Antibody Fv design against a RelE/ParE family toxin

The target is a type II toxin-antitoxin system RelE/ParE family toxin from Algoriphagus, possibly a single domain of it.

Target sequence: MKVVITKQALESLKDTLDFYIKEVGIPKVTVRKIKSNLLASCKKLSSEPFLGQEEPMLSFLNLGHRRIIEGNFKIVYRVVENQVIVTDFFDTRRNPSKTKV

Starting Fv, with heavy (HC) and light (LC) chains each numbered sequentially: VH: EVQLVESGGGLVQPKGSLKLSCAASGFTFGLYLMNWVRQAPGKGLEWVARIDDLLDNYVTYYADSVKDRFTISRDDSQSMLYLQMNNLKTEDTAMYYCVREDFEYWGQGTSVTVSS VL: DIQMTQSPASLSASVGETVTITCRASGNINNHLAWFQQKQGKSPQLLVYNANTLADGVPSRFSGSGSGTQYSLKINSLQPEDFGSYYCQHESDTSLTFGGGTKLEIK

Modelled complex:
């Protein structure tokens, strides 16, 4: 099954990885390993598209979102028309959007 | 499985040109920066050039020894990495390796011989 | 530009021995150092990155250490598959530098 990563997910990933390098000062080699591990986990979804746990259905207003965990990240995706569509890379430690409520 | 396969090496005369290719598979090619590394016969490893991925706007970097003679490029739609080598010198004789950004994956290399 | 001086250039040892290869940088590289193994006729393989972190699948008999300008790769209890060449590498924002290499030969 083909895995597609949305432009929005890529921008979210870039913003987080740039923050690690520029603001936290994490070495580039370490950040590259984090990125590589995330992308490898996305690749697993090509053969195991239902590997991730389902969000509570309909309780979130979205259709069929699933999540897998890689390190401190949630990889959010949907399976649509025989494709895996990765929609977000969410760092569970970096949480300004969750605290806005 | 991650695979990197170089091609386009061969015998060329000094001041000649050659274009190397690297076919990538098993990973999302456009999201990794890529390197060329070379090794002259019986010698050590020498970094040649780097091209960044989509997220960093494909910026290129070169070793001083090849600057202005070599051009690294990529075609993400075909998962291909290239090295255009112009004005070749005998000291460019080496095995050329395609290497992914994390240096965990190397191709098997393609041989370039620059000889009159 | 940072220069990397690797020593020794060659080393003979027997299976079961412990060896140490060193790499010296011309300036502080803040643990931005990797080690590679290359068996004859093969492509290099990553052993260690960030000075002391083992790459996936690398046996625990390999270890990296050091800081500042001085770094070492230690191989405990050499196995037949460990013979070959070893290279250190430093990466800056714009360039990469390999050490001159160490050829490890069976005695």
């Amino acid at each position: 099954m083909k895995v597609v990563i949305t432009k929005q997910a890529l921008e979210s990933l870039k913003d987080t990885l740039d923050f690690y390098i520029k603001e936290v000062g994490i070495p580039k080699v370490t950040v590259r390993k984090i990125k590589s591990n995330l992308l490898a986990s996305c690749k697993k979804l090509s053969s195991e598209p239902f590997l991730g746990q389902e969000e509570p259905m309909l309780s979130f207003l979205n259709l069929g979102h699933r999540r897998i965990i890689e390190g401190n990240f949630k990889i959010v995706y949907r399976v649509v028309e025989n494709q895996v569509i990765v929609t977000d890379f969410f760092d569970t430690r970096r949480n300004p959007s969750k605290t806005k409520v | 499985e991650v695979q990197l396969v170089e091609s386009g090496g061969g015998l060329v005369q000094p001041k000649g040109s050659l274009k190397l290719s690297c076919a990538a598979s098993g990973f999302t090619f456009g999201l990794y920066l890529m390197n060329w590394v070379r090794q002259a016969p019986g010698k050590g490893l020498e970094w040649v050039a780097r091209i960044d991925d989509l997220l960093d706007n494909y910026v290129t970097y070169y070793a001083d020894s090849v600057k202005d003679r070599f051009t690294i490029s990529r075609d993400d739609s075909q998962s291909m990495l290239y090295l255009q080598m112009n004005n070749l010198k005998t000291e460019d004789t080496a095995m050329y390796y395609c290497v992914r950004e994390d240096f965990e994956y190397w191709g098997q290399g393609t041989s370039v011989t620059v000889s009159s | 530009d940072i220069q990397m001086t690797q020593s020794p250039a060659s080393l003979s040892a027997s299976v079961g021995e412990t060896v140490t290869i060193t790499c010296r940088a011309s300036g502080n590289i803040n643990n931005h150092l990797a080690w590679f193994q290359q068996k004859q006729g093969k492509s290099p393989q990553l052993l260690v990155y960030n000075a002391n972190t083992l790459a996936d699948g690398v046996p625990s008999r390999f270890s990296g250490s050091g800081s500042g300008t001085q770094y070492s790769l230690k191989i405990n209890s050499l196995q037949p598959e460990d013979f070959g060449s070893y290279y250190c590498q430093h990466e800056s924002d714009t360039s990469l530098t390999f050490g001159g290499g160490t050829k490890l030969e069976i005695k």

Every structure and binding outcome here is a prediction from modeled complexes, not a measurement.

Step 1. LC p.His32Tyr, in CDR-L1, is predicted to have a neutral influence on binding. Histidine rests against Pro27 in a target loop, and tyrosine does the same. Proline pairs well with aromatic rings, and either ring apparently serves. The starting design remains the parent sequence, the best so far and the base for the next mutation.

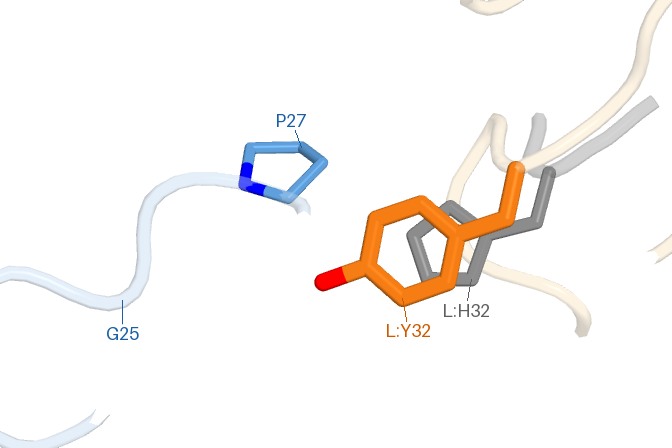
LC p.His32Tyr near target Gly25 and Pro27, with the old side chain in gray, the new one in orange and target residues in blue. These views use one predicted model apiece and draw its polar contacts as dashes; a bond that most other predictions lack is treated as absent in the text.

Step 2. The LC p.Glu91Tyr change, in CDR-L3, seems to hurt predicted binding. Glutamate forms a salt bridge with target Arg32, whereas tyrosine leans on target Val29. The new hydrophobic contact probably cannot repay the loss of the charge pair. The mutation is dropped.

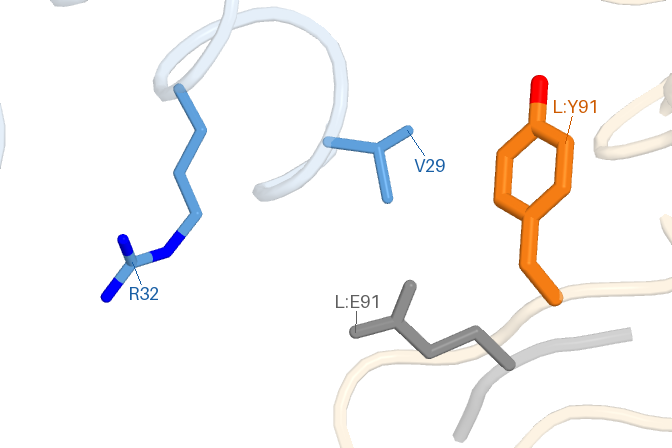
LC p.Glu91Tyr with target Val29 and Arg32.

Step 3. Modeling suggests that, with HC p.Leu33Asp in CDR-H1, the binder roughly retains its affinity. Leucine lies against target Arg32, but aspartate finds no lasting partner despite its complementary charge. Elsewhere, HC Glu101 gains a backbone hydrogen bond to that arginine, HC Leu55 loses one to target Lys14, and HC Arg50 approaches the like-charged target Lys28. These shifts may cancel out, and the parent sequence stands.

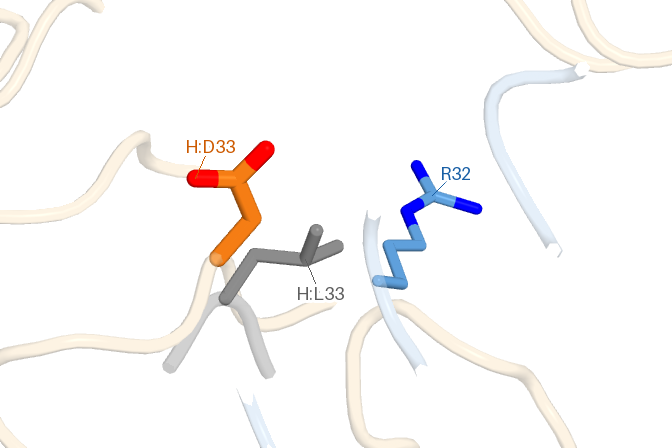
HC p.Leu33Asp with target Arg32.

Step 4. HC p.Thr28Ile + LC p.His32Tyr is predicted to favor binding. In CDR-H1, threonine has no steady contact, while isoleucine grazes target Ile5, Leu39, Cys42 and Lys43. The LC tyrosine again sits on target Pro27. Since that mutation was neutral alone, the isoleucine is the likelier source of the gain, perhaps by reaching a largely hydrophobic patch. Both mutations enter the parent sequence.

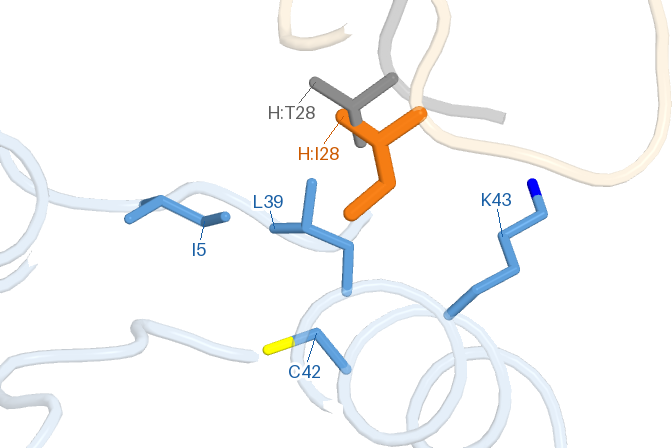
HC p.Thr28Ile with target Ile5, Leu39, Cys42 and Lys43.

Step 5. The HC p.Leu31Asp + HC p.Glu104Leu change seems to hurt predicted binding badly. In the parent sequence, HC Leu31 of CDR-H1 nestles against target Leu10 and Leu39 and makes a backbone hydrogen bond to target Lys35. HC Glu104 of CDR-H3 pairs with target Lys33. The mutant cannot be placed with confidence, so its contacts are unknown. Putting a charge on a greasy surface and removing a salt bridge could each be costly, and neither mutation is kept.

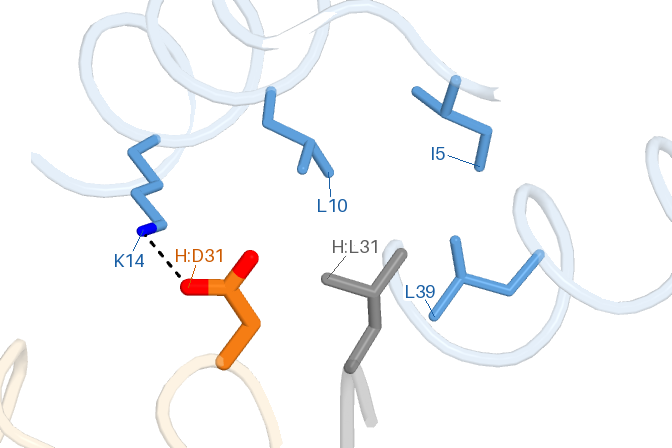
HC p.Leu31Asp with target Ile5, Leu10, Lys14 and Leu39.

Step 6. With HC p.Tyr32His + HC p.Glu104Gln, modeled affinity stays about the same. The CDR-H1 tyrosine covers target Ser36 and Leu39 and hydrogen-bonds to the serine's backbone; histidine keeps only the leucine contact. Glutamine merely brushes target Lys33, where glutamate made a salt bridge. HC Glu101 meanwhile gains a salt bridge with target Arg32, which may offset these losses. The parent sequence is unchanged.

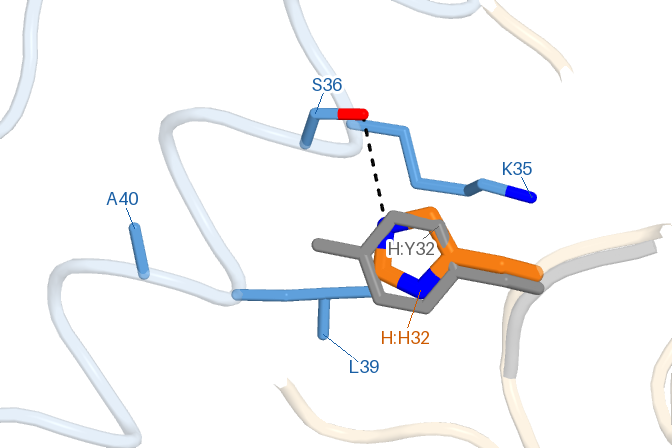
HC p.Tyr32His with target Lys35, Ser36, Leu39 and Ala40.

Step 7. HC p.Leu31Phe + LC p.Glu91Asp is predicted to strongly disfavor binding. Phenylalanine keeps the leucine's contacts and adds target Ile5, aspartate still pairs with target Arg32, and LC Asp93 now also rests on target Lys28. The contacts do not explain the drop. A bulkier ring or a shorter acid might strain the fit, but this step cannot separate the two, and both are discarded.

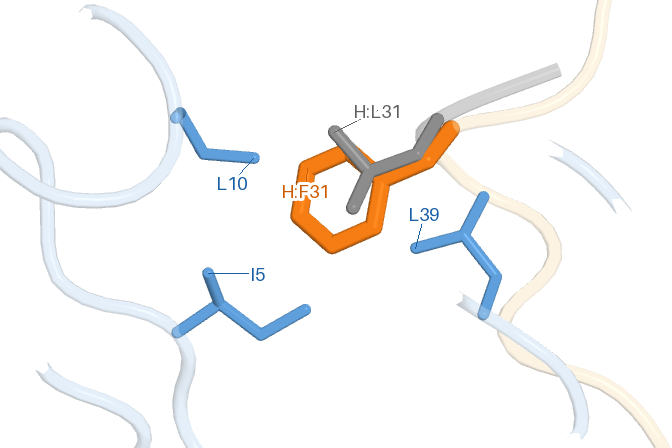
HC p.Leu31Phe with target Ile5, Leu10 and Leu39.

Step 8. The HC p.Tyr32Asp + LC p.Asp56Trp change appears to hurt a great deal in the prediction. The new HC aspartate gives up target Ser36 and Leu39 and only skims target Lys35. In CDR-L2, tryptophan finds no stable contact to replace the salt bridge to target Lys33. The binder also shifts: LC Tyr32 takes over target Val29 from LC Tyr49, and LC Asn50 loses its hydrogen bond to target Thr30. Losing two anchors at once plausibly unsettles the interface, so the parent sequence stays.

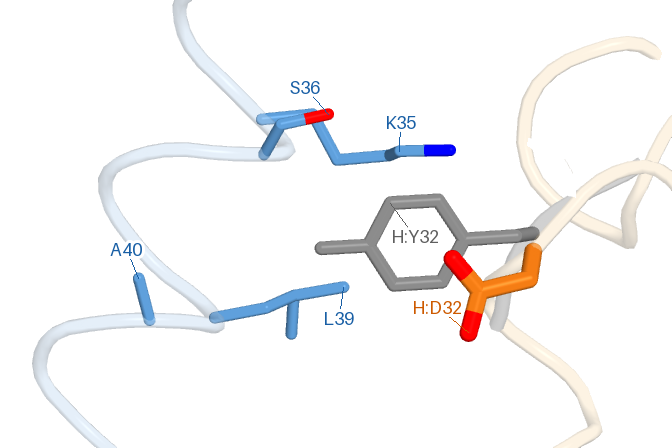
HC p.Tyr32Asp with target Lys35, Ser36, Leu39 and Ala40.

Step 9. Modeling suggests that the binder loses affinity upon HC p.Ile28Val. Valine is one carbon shorter and loses the light touch on target Ile5, Leu39, Cys42 and Lys43. Like the original threonine, it seems too short to reach, which supports the reading of step 4. Isoleucine stays.

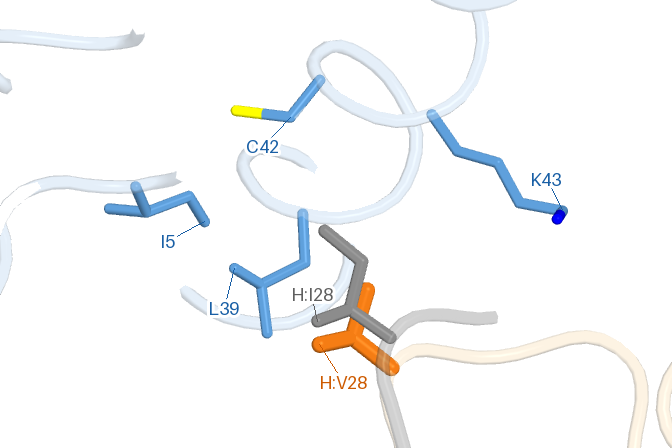
HC p.Ile28Val with target Ile5, Leu39, Cys42 and Lys43.

Step 10. HC p.Glu101Trp, in CDR-H3, is predicted to disfavor binding. Glutamate lies along target Arg32 and forms a salt bridge with target Lys35. Tryptophan keeps the arginine contact and adds target Ser36, but cannot supply the charge. As in step 2, this basic helix seems to prefer an acid to an aromatic ring, and glutamate is retained.

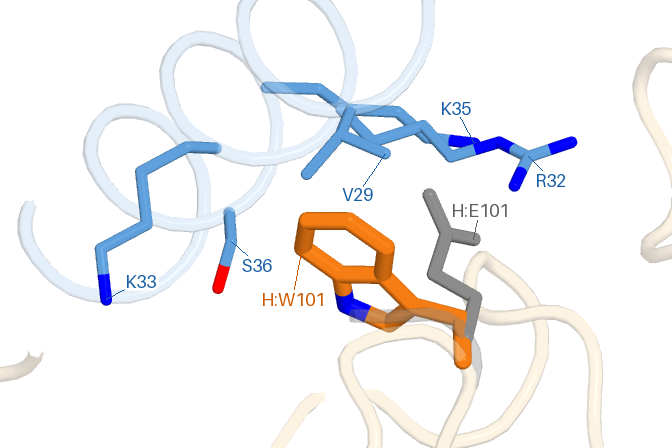
HC p.Glu101Trp with target Val29, Arg32, Lys33, Lys35 and Ser36.

Step 11. The HC p.Leu31Ile change seems to hurt computed binding severely. Isoleucine touches the same target Leu10 and Leu39 and keeps the backbone hydrogen bond to target Lys35, so the contacts offer no explanation. Its branch lies closer to the backbone, which may spoil the fit or the loop's shape. A need for leucine's exact shape would also fit steps 5 and 7, although only this step tests the position alone. Leucine stays.

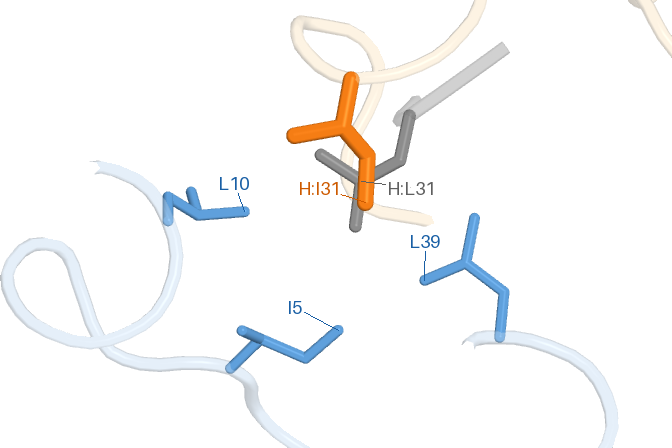
HC p.Leu31Ile with target Ile5, Leu10 and Leu39.

Step 12. Upon LC p.Glu91Ala, the binder is modeled to lose affinity. Alanine makes no steady contact, so the salt bridge to target Arg32 disappears, although LC Asp93 settles against target Lys28. A small and a large uncharged residue have now both fared worse, which points to the lost charge pair as the cause. The mutation is not kept.

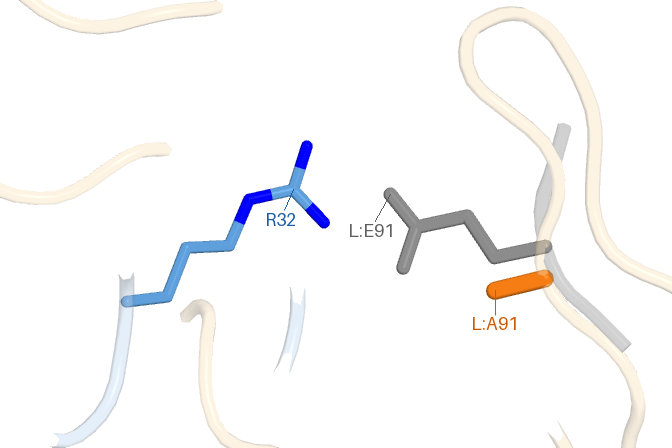
LC p.Glu91Ala with target Arg32.

Step 13. HC p.Tyr32Ser + HC p.Leu55Tyr is predicted to weigh heavily against binding. In the parent sequence, the tyrosine covers target Ser36 and Leu39, and the CDR-H2 leucine lies on target Leu10 and Lys14. The mutant yields no reliable binding position. Serine may leave a gap and the new tyrosine may crowd its site, but either could be responsible. Both are dropped.

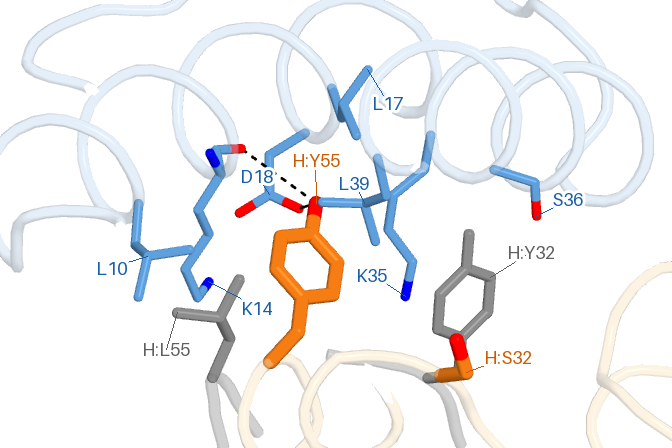
HC p.Tyr32Ser + HC p.Leu55Tyr with target Leu10, Lys14, Leu17, Asp18, Lys35, Ser36 and Leu39.

Step 14. The HC p.Arg100Lys change, in CDR-H3, seems to help predicted binding. Arginine hydrogen-bonds to target Ser36, while lysine holds no steady contact, so the contacts do not account for the gain. Possibly the slimmer side chain is easier to accommodate next to a positively charged surface. Lysine joins the parent sequence.

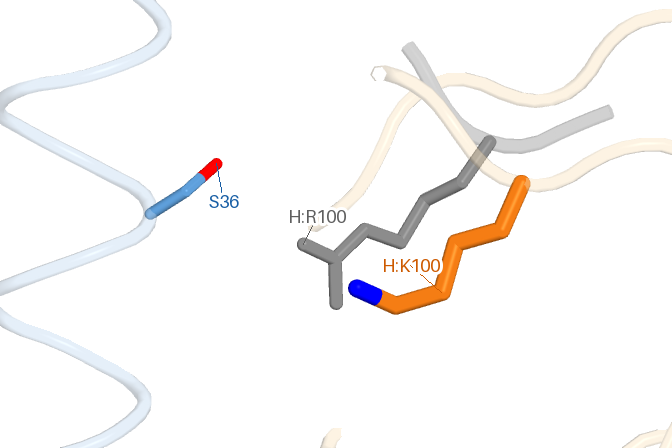
HC p.Arg100Lys with target Ser36.

Step 15. Modeling suggests that affinity is largely preserved with HC p.Glu104Asp. The shorter acid loses the salt bridge to target Lys33, and framework residue LC Tyr49 gains contact with that lysine. Together with step 6, this suggests that the bridge is dispensable. The parent sequence keeps its glutamate.

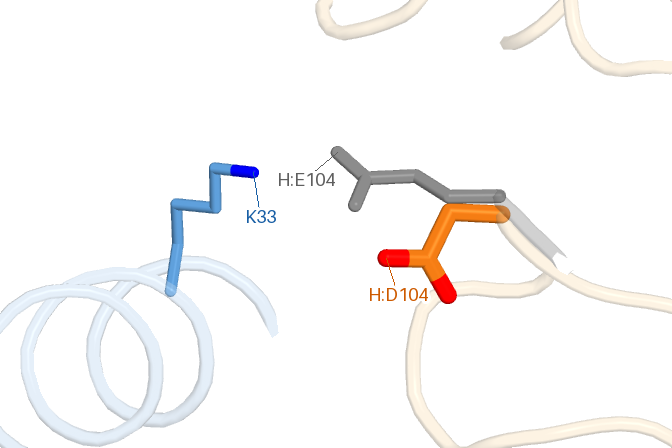
HC p.Glu104Asp with target Lys33.

Step 16. HC p.Asp102Asn, in CDR-H3, is predicted to favor binding. Aspartate forms a salt bridge with target Arg32. Asparagine instead fits against target Val29 and Arg32 and hydrogen-bonds to the valine's backbone. HC Ile28, HC Tyr32 and HC Leu55 also gain packing on target Leu39, Lys35 and Lys14, respectively. An amide can donate a hydrogen bond and is cheaper to bury than a charge, and the arginine still has LC Glu91 as a partner, which may explain the gain. The mutation is carried forward.

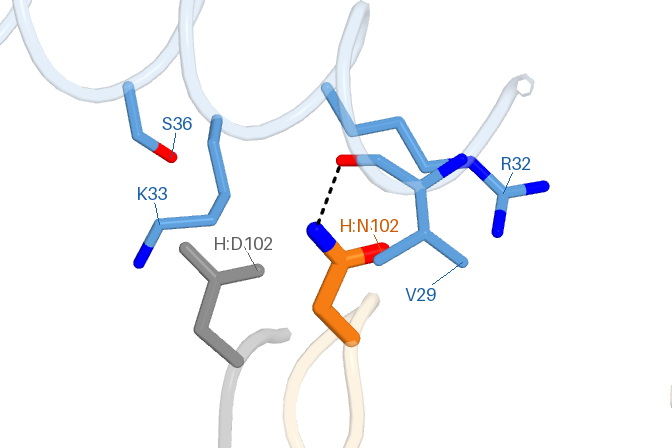
HC p.Asp102Asn with target Val29, Arg32, Lys33 and Ser36.

The best design overall carries HC p.Thr28Ile + HC p.Arg100Lys + HC p.Asp102Asn + LC p.His32Tyr. It is predicted to bind far better than the starting design, with a confidently modeled interface.

Final sequence: VH: EVQLVESGGGLVQPKGSLKLSCAASGFIFGLYLMNWVRQAPGKGLEWVARIDDLLDNYVTYYADSVKDRFTISRDDSQSMLYLQMNNLKTEDTAMYYCVKENFEYWGQGTSVTVSS VL: DIQMTQSPASLSASVGETVTITCRASGNINNYLAWFQQKQGKSPQLLVYNANTLADGVPSRFSGSGSGTQYSLKINSLQPEDFGSYYCQHESDTSLTFGGGTKLEIK

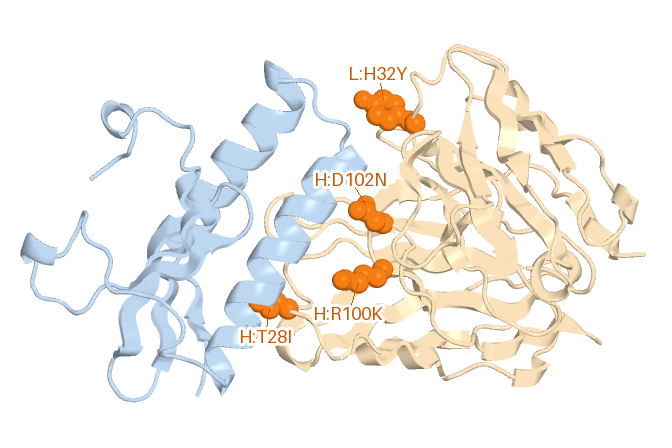
The final complex, with the target in pale blue, the binder in pale orange and the side chains that differ from the start as orange spheres.

Against this target, the predictions favor closely fitted hydrophobic side chains over the patch around target Leu10 and Leu39. That means leucine at HC 31, isoleucine's reach at HC 28, and probably a ring at HC 32. HC Leu55 also covers this patch, though it is never varied alone.

On the target's basic surface, they favor glutamate at LC 91 for target Arg32 and at HC 101 for target Lys35. HC Asp53, HC Asp56, LC Asp56 and LC Asp93 make further salt bridges whose individual worth is untested. More negative charge is not always preferred, since HC 102 does better with a neutral amide. Lysine is favored over arginine at HC 100, while HC 33, HC 104 and LC 32 tolerate some variation.

The predictions argue against replacing HC Leu31, even with its isomer, shortening HC Ile28, or trading the two key glutamates for uncharged residues, even aromatic ones that bring new contacts.